# A nanobody against an Rrf2 family transcriptional regulator

Our target was an Rrf2 family transcriptional regulator from unclassified Candidatus Riflebacteria, possibly just one domain of it.

Target sequence: MITREADYAIRTVLYLAQHAGDGAVVTTEISEKMQIPYRFLRKISHHLVEAGILATHRGKQGGIFLARKPAEISLFDILELFDQRAINLNICCQDLSACDRSNLCPIHERLELLQKRLRAEFADCSFADLLGNDRRKSATEA

Starting nanobody: QVQLVETGGGLVQPGGSLRLSCTASGFSVEFGTATWYRQAPGKQRELVAVIRGAKDVTNYTDSVRGRFTISRDNTKNMVYLQMNSLKPEDTAVYYCNVGLRGSWGQGTQVTVSS

Let's begin with the site, a largely helical surface where the target's acidic Asp77, Glu80 and Asp124 lay among nonpolar residues such as Ile53, Phe76 and Ala123. The nanobody met it with all three of its binding loops, CDR1, CDR2 and CDR3.

All structures and effects here came from computation, and none was measured experimentally. Numbering runs sequentially along each chain and follows no antibody scheme. Each variant was compared with the parent sequence, meaning the best design up to that point.

## A54R

We start in CDR2, where A54R sharply decreased predicted affinity. The binder's Ala54 had rested against the target's Ala120, with its backbone hydrogen-bonded to Asp124. Arginine might seem a natural partner for that aspartate, but the variant could not be docked reliably. Perhaps a long side chain had no room so close to the helix.

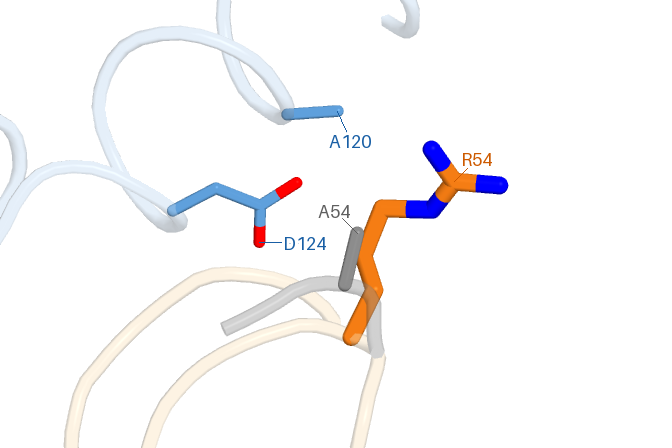
A54R near the target's Ala120 and Asp124, with the old side chain gray, the new one orange and target residues blue. Here and below, any dashes link polar atoms that lie close in one sampled model; the description keeps to bonds found in a majority of the models.

## T33K

In CDR1, T33K also brought a large decrease in predicted affinity. The binder's Thr33 had hydrogen-bonded to the target's Asp77 through both backbone and side chain. With lysine, no dependable complex emerged. An opposite charge was apparently no replacement for a short hydroxyl group in the right place.

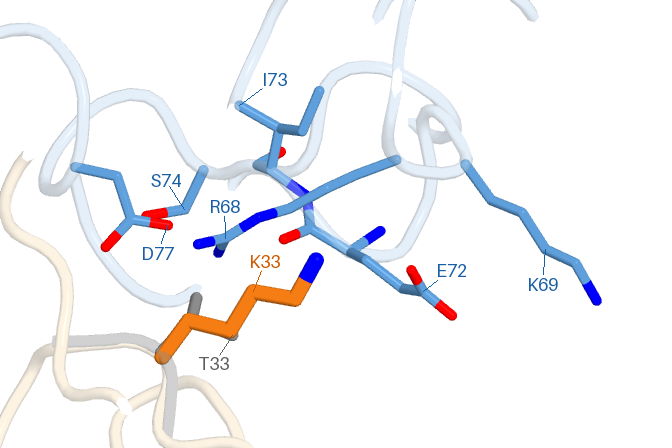
T33K laid onto the earlier design's pose, near the target's Glu72, Ser74 and Asp77.

## V29I, G32P and T33L

Predicted affinity decreased steeply with these three CDR1 substitutions, and the binding mode became uncertain. The binder's Val29 had made no lasting contact, while Gly32 only grazed the target's Phe76 and Asp77. Leucine removed the hydroxyl of Thr33, and proline would restrict the loop's backbone. Either could have been responsible.

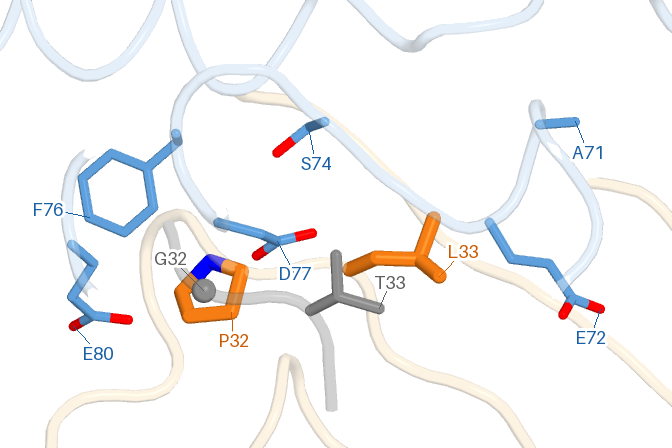
T33L and G32P beside the target's Phe76, Asp77 and Glu80.

## R52T

Back in CDR2, R52T decreased predicted affinity. The binder's Arg52 had hydrogen-bonded to the backbone of the target's Ala71 and leaned against Ser126. Threonine was probably too short to reach them, although the variant's placement was too uncertain to confirm this.

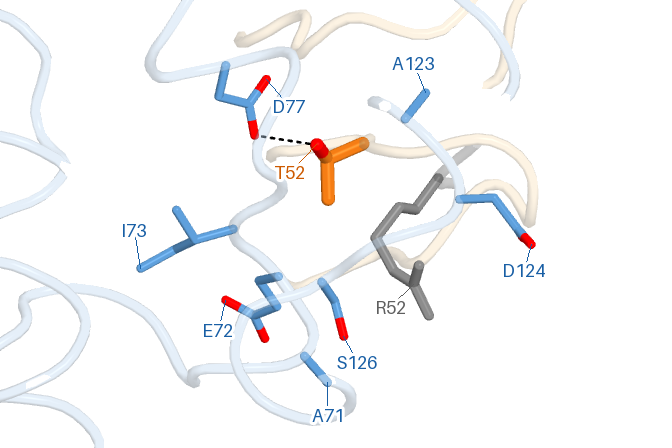
R52T with the target's Ala71, Glu72 and Ser126.

## T33P, A54S, K55R and R101Y

This variant, altered in all three loops, showed a large decrease in predicted affinity and no trustworthy arrangement on the target. Proline at binder position 33 had neither a hydroxyl nor a backbone NH to offer the target's Asp77. Tyrosine could not keep the salt bridge from the binder's Arg101 to the target's Glu80. The milder substitutions at 54 and 55 affected both residues holding the target's Asp124, so there were several suspects.

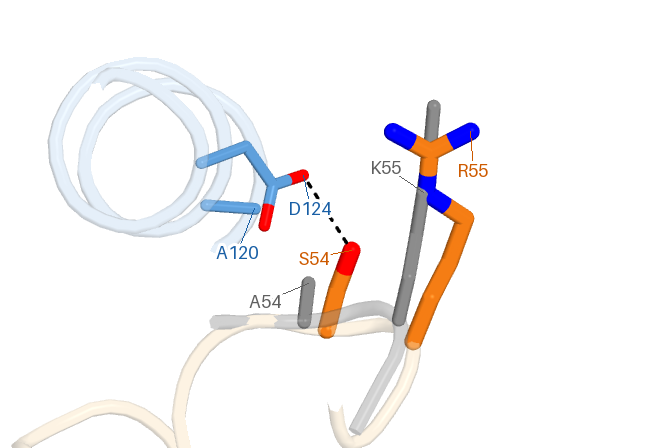
A54S and K55R next to the target's Ala120 and Asp124.

## T33S, R52A, N97Q and L100F

Together, these four substitutions increased predicted affinity, and the variant became the parent sequence. In CDR3, Leu100 had touched the target's Ala51, Ile53, Asp77 and Leu81; phenylalanine traded Leu81 for Arg68. That target arginine also gained hydrogen bonds from the binder's Thr35 in CDR1 and framework Tyr37, plus contact with framework Leu47. The binder's Gln97, like the asparagine before it, only brushed Arg68.

There were costs. The binder's Ser33 lost the hydrogen bonds to Asp77, its Ala52 lay against the target's Glu72 in place of Ala71 and Ser126, and the CDR2 backbone bonds to Asp124 disappeared. The network around Arg68 plausibly outweighed these losses, but no single substitution could take the credit.

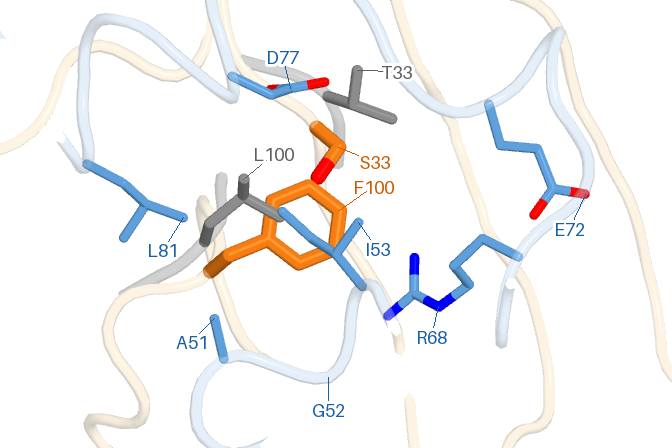
L100F and T33S among the target's Ala51, Ile53, Arg68, Asp77 and Leu81.

## F27L, G32L, A54S and F100V

Here predicted affinity decreased greatly. The binder's Val100 reached only the target's Ala51 and Leu81, and the three contacts that Thr35, Tyr37 and Leu47 had made with target Arg68 vanished. In CDR1, Leu27 gave up phenylalanine's contact with the target's Glu80.

There were gains too: the binder's Leu32 met the target's Phe76 and Glu80, and its Ser54 hydrogen-bonded to Asp124. Presumably these could not repay the loss around Arg68.

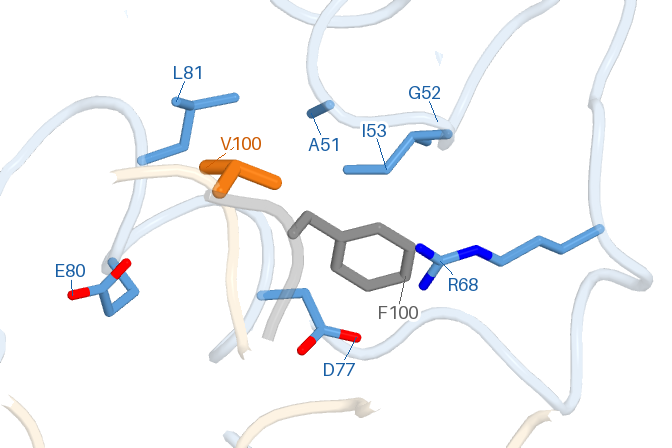
F100V with the target's Ala51, Ile53, Arg68 and Leu81.

## F27R, F31V, N59K and F100S

A large decrease in predicted affinity followed this combination, which had no well-defined bound position. Three binder phenylalanines went at once, including Phe100 and CDR1's Phe31, which had covered the target's Phe76, Arg119, Ala120 and Ala123. In CDR2, lysine replaced an asparagine that had hydrogen-bonded to the target's Glu72. Losing so much nonpolar surface seemed the likeliest cause.

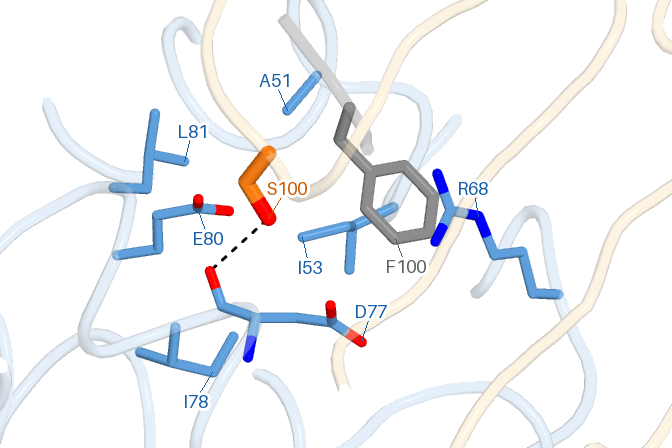
F100S near the target's Ala51, Ile53, Arg68 and Asp77.

## F31D, K55Y and N59A

These substitutions decreased predicted affinity markedly, leaving the complex unresolved. Aspartate at binder position 31 put a small, charged group where a ring had covered a largely nonpolar patch, which was probably costly. Alanine at 59 also removed the group bonded to the target's Glu72, whereas the binder's Lys55 had only skimmed Asp124 in this parent sequence.

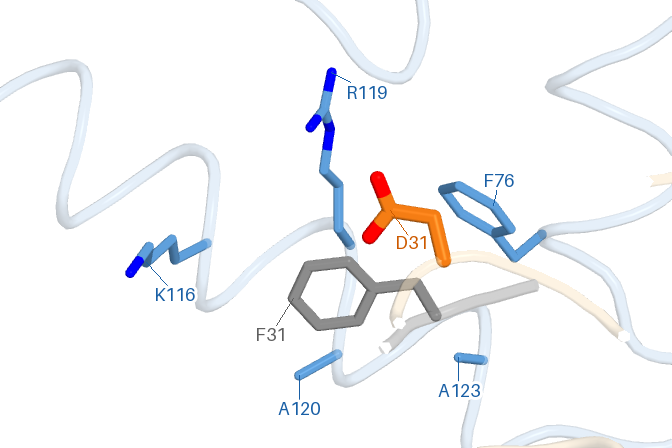
F31D laid onto the earlier design's pose, facing the target's Phe76, Arg119, Ala120 and Ala123.

## F27Y, G53D, N59R and F100M

Predicted affinity decreased for this variant. Several new contacts looked attractive: the binder's Tyr27 hydrogen-bonded to the target's Glu80, and its Arg59 formed a salt bridge with Glu72. But Asp53 in CDR2, while bonding to the target's Ser74, came close to the like-charged Asp77. The binder's Met100 and Leu47 no longer touched Arg68, and its Arg101 lost the salt bridge to Glu80. Repulsion and lost contacts may have outweighed the additions.

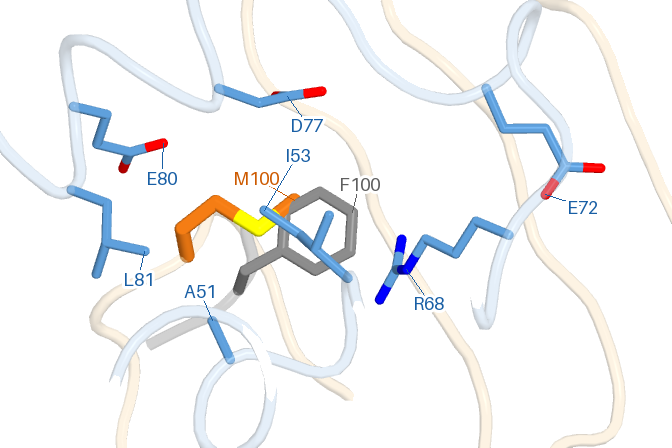
F100M among the target's Ile53, Arg68, Asp77, Glu80 and Leu81.

## F31I, G53P, F100R and R101Q

This set decreased predicted affinity severely and gave no credible docking. It replaced the rings at binder positions 31 and 100, stiffened CDR2 with proline, and removed the charge that paired with the target's Glu80. Arginine at 100 might also have been repelled by the target's Arg68, though the effects could not be separated.

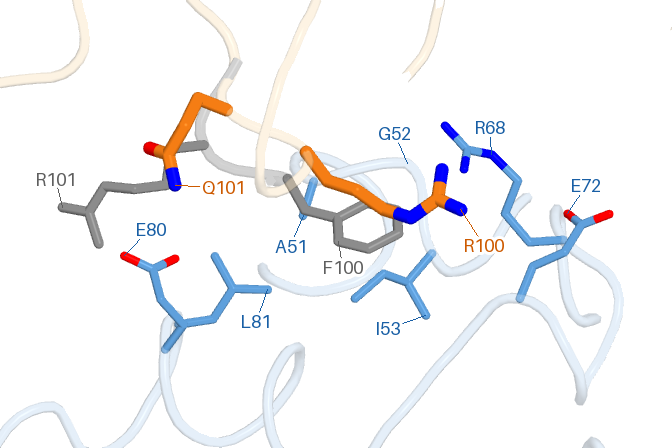
F100R and R101Q laid onto the earlier design's pose, near the target's Ile53, Arg68 and Glu80.

## G32R, S33G and F100I

The result here was a decrease in predicted affinity. The binder's Arg32 reached the target's Phe76 and made a salt bridge with Glu80, but Gly33 had no persistent contact. Ile100 lost the target's Ile53, Arg68 and Asp77, touching Ala51, Glu80 and Leu81, and the binder's Ala54 lost a backbone bond to Ala123. Once again, a new salt bridge was apparently insufficient compensation.

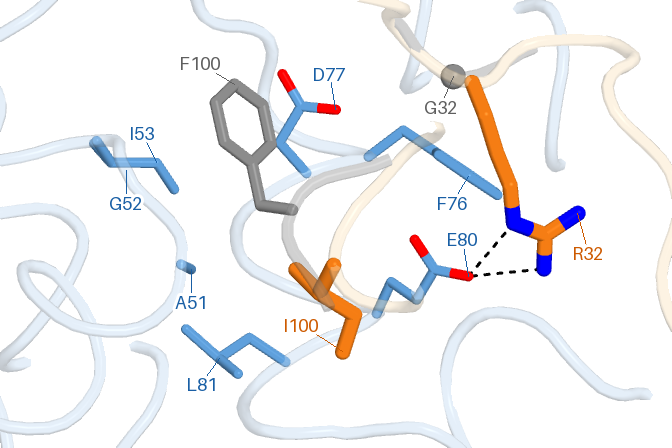
F100I and G32R with the target's Ala51, Ile53, Phe76, Glu80 and Leu81.

## S33T

Returning threonine to CDR1 increased predicted affinity, and this became the parent sequence. The binder's Ser33 had only brushed the target's Glu72 and Asp77. Thr33 recovered both hydrogen bonds to Asp77 and added one to the backbone of Glu72. Since both residues carry a hydroxyl, threonine's extra methyl group probably helped hold it in a useful orientation.

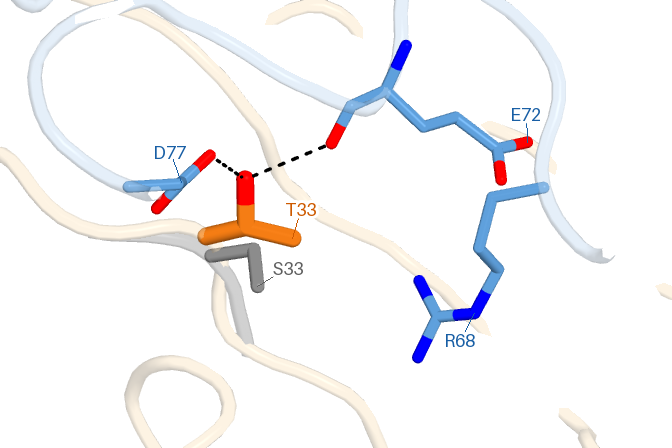
S33T beside the target's Arg68, Glu72 and Asp77.

## F31L

On its own, F31L decreased predicted affinity. Leucine in this CDR1 position still touched the target's Phe76, Arg119 and Ala120, but no longer reached Lys116 or Ala123. Being hydrophobic was evidently not enough; the breadth of the ring seemed to matter.

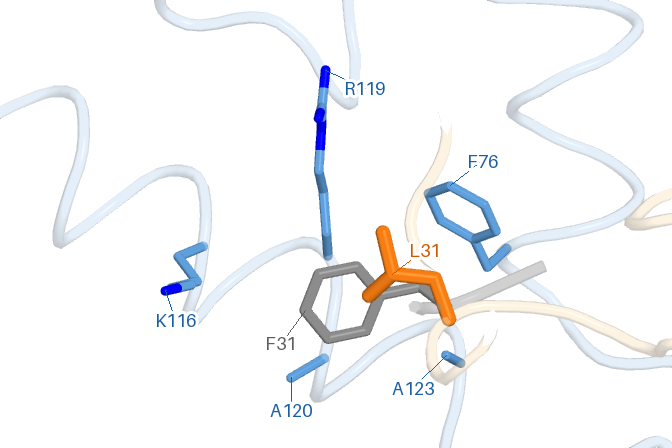
F31L against the target's Phe76, Lys116, Arg119, Ala120 and Ala123.

## T35I, V50F, G53Y and A54G

With these CDR1 and CDR2 substitutions, predicted affinity decreased substantially, and the nanobody docked differently. The binder's Ile35 could not keep threonine's hydrogen bond to the target's Arg68, and its Phe50 moved to Arg68 from valine's place against Glu72. The binder's Tyr53 settled on the target's Phe76, Arg119 and Ala123, the patch Phe31 had occupied, while Gly54 lost hold of the helix. The added bulk may have forced a poorer fit.

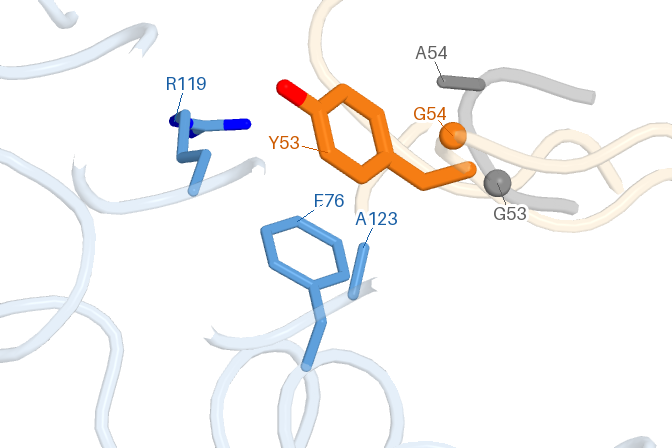
G53Y and A54G, with the old binder laid onto the new pose, near the target's Phe76, Arg119 and Ala123.

## G32L, A52R and G102N

Predicted affinity increased with this trio, which was carried forward as the parent sequence. The binder's Leu32 lay against the target's Phe76 and Glu80, where glycine had offered little. The restored Arg52 regained the target's Ala71 backbone and Ser126, and the backbone bonds from binder residues 54 and 55 to Asp124 returned. Asn102 in CDR3 only grazed the target's Glu50.

In exchange, binder Phe27 left Glu80, and Thr33 and Ala54 lost their bonds to the target's Glu72 and Ala123. Better packing and a reseated CDR2 could explain the gain. Remember, though, that G32L had also appeared in a much poorer variant, so its own contribution remained unknown.

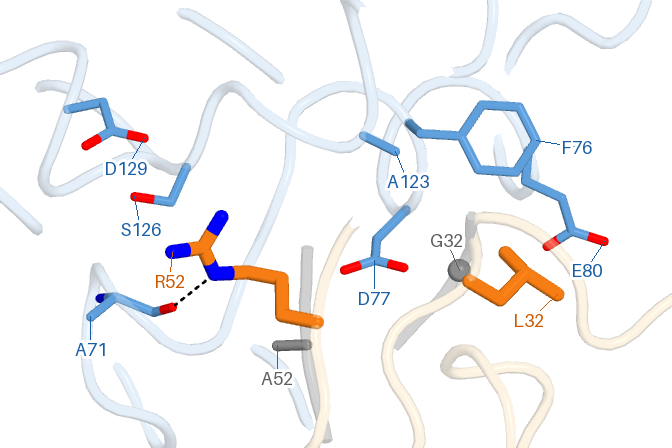
A52R and G32L with the target's Ala71, Phe76, Glu80 and Ser126.

## N102K

N102K left predicted affinity essentially unchanged, so the parent sequence was kept. Lysine in this CDR3 position formed a salt bridge with the target's Glu50, which asparagine had hardly reached. The new contact did not explain the flat result, though ion pairs often gain little over contact with water.

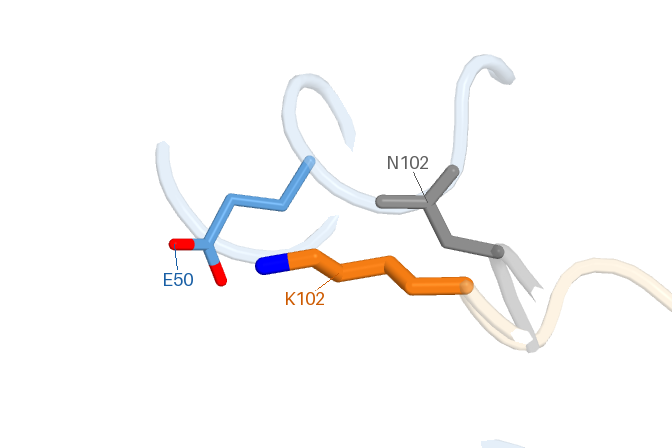
N102K next to the target's Glu50.

## The resulting design and what the target wants

The best design overall was the variant made with G32L, A52R and G102N. It differed from the start by G32L, N97Q, L100F and G102N, with a confidently modelled interface and a large increase in predicted affinity.

Final nanobody: QVQLVETGGGLVQPGGSLRLSCTASGFSVEFLTATWYRQAPGKQRELVAVIRGAKDVTNYTDSVRGRFTISRDNTKNMVYLQMNSLKPEDTAVYYCQVGFRNSWGQGTQVTVSS

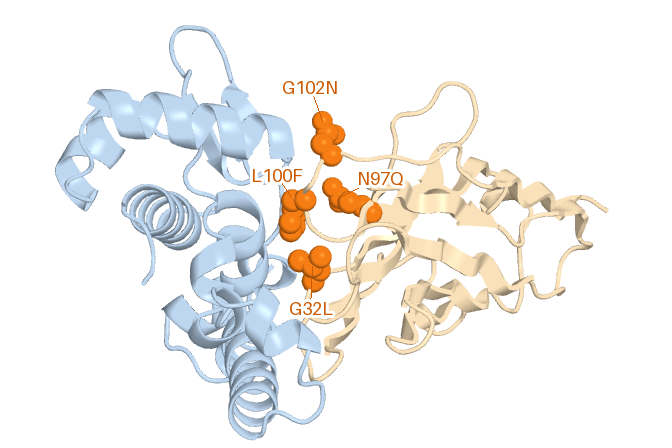
The final complex, with the target pale blue, the binder pale orange and side chains that differ from the start as orange spheres.

So what did the predictions favor? The clearest preferences, each isolated by a single substitution, were in CDR1: a broad aromatic ring at binder position 31 over the target's Phe76 and Ala120 patch, and threonine at 33 for Asp77. In CDR2, they favored a long arginine at 52 reaching the Ala71 backbone, though alanine was tolerated in one combination, and a small residue at 54, with the loop's backbone bonding to Asp124.

Combined substitutions gave less direct support for Phe100, with the binder's Thr35, Tyr37 and Leu47 around the target's Arg68, and for leucine at binder position 32. The binder's Glu30 and Arg101 kept their salt bridges to the target's Lys116 and Glu80, but neither was tested alone.

The predictions argued against bulk at binder positions 33 and 54 and against shrinking the ring at 31. More tentatively, they disfavored replacing Phe100, putting proline in the contact loops, or placing an acid near the target's Asp77. Although the site was acidic, adding positive charge was no shortcut to higher predicted affinity: side chains also had to fit.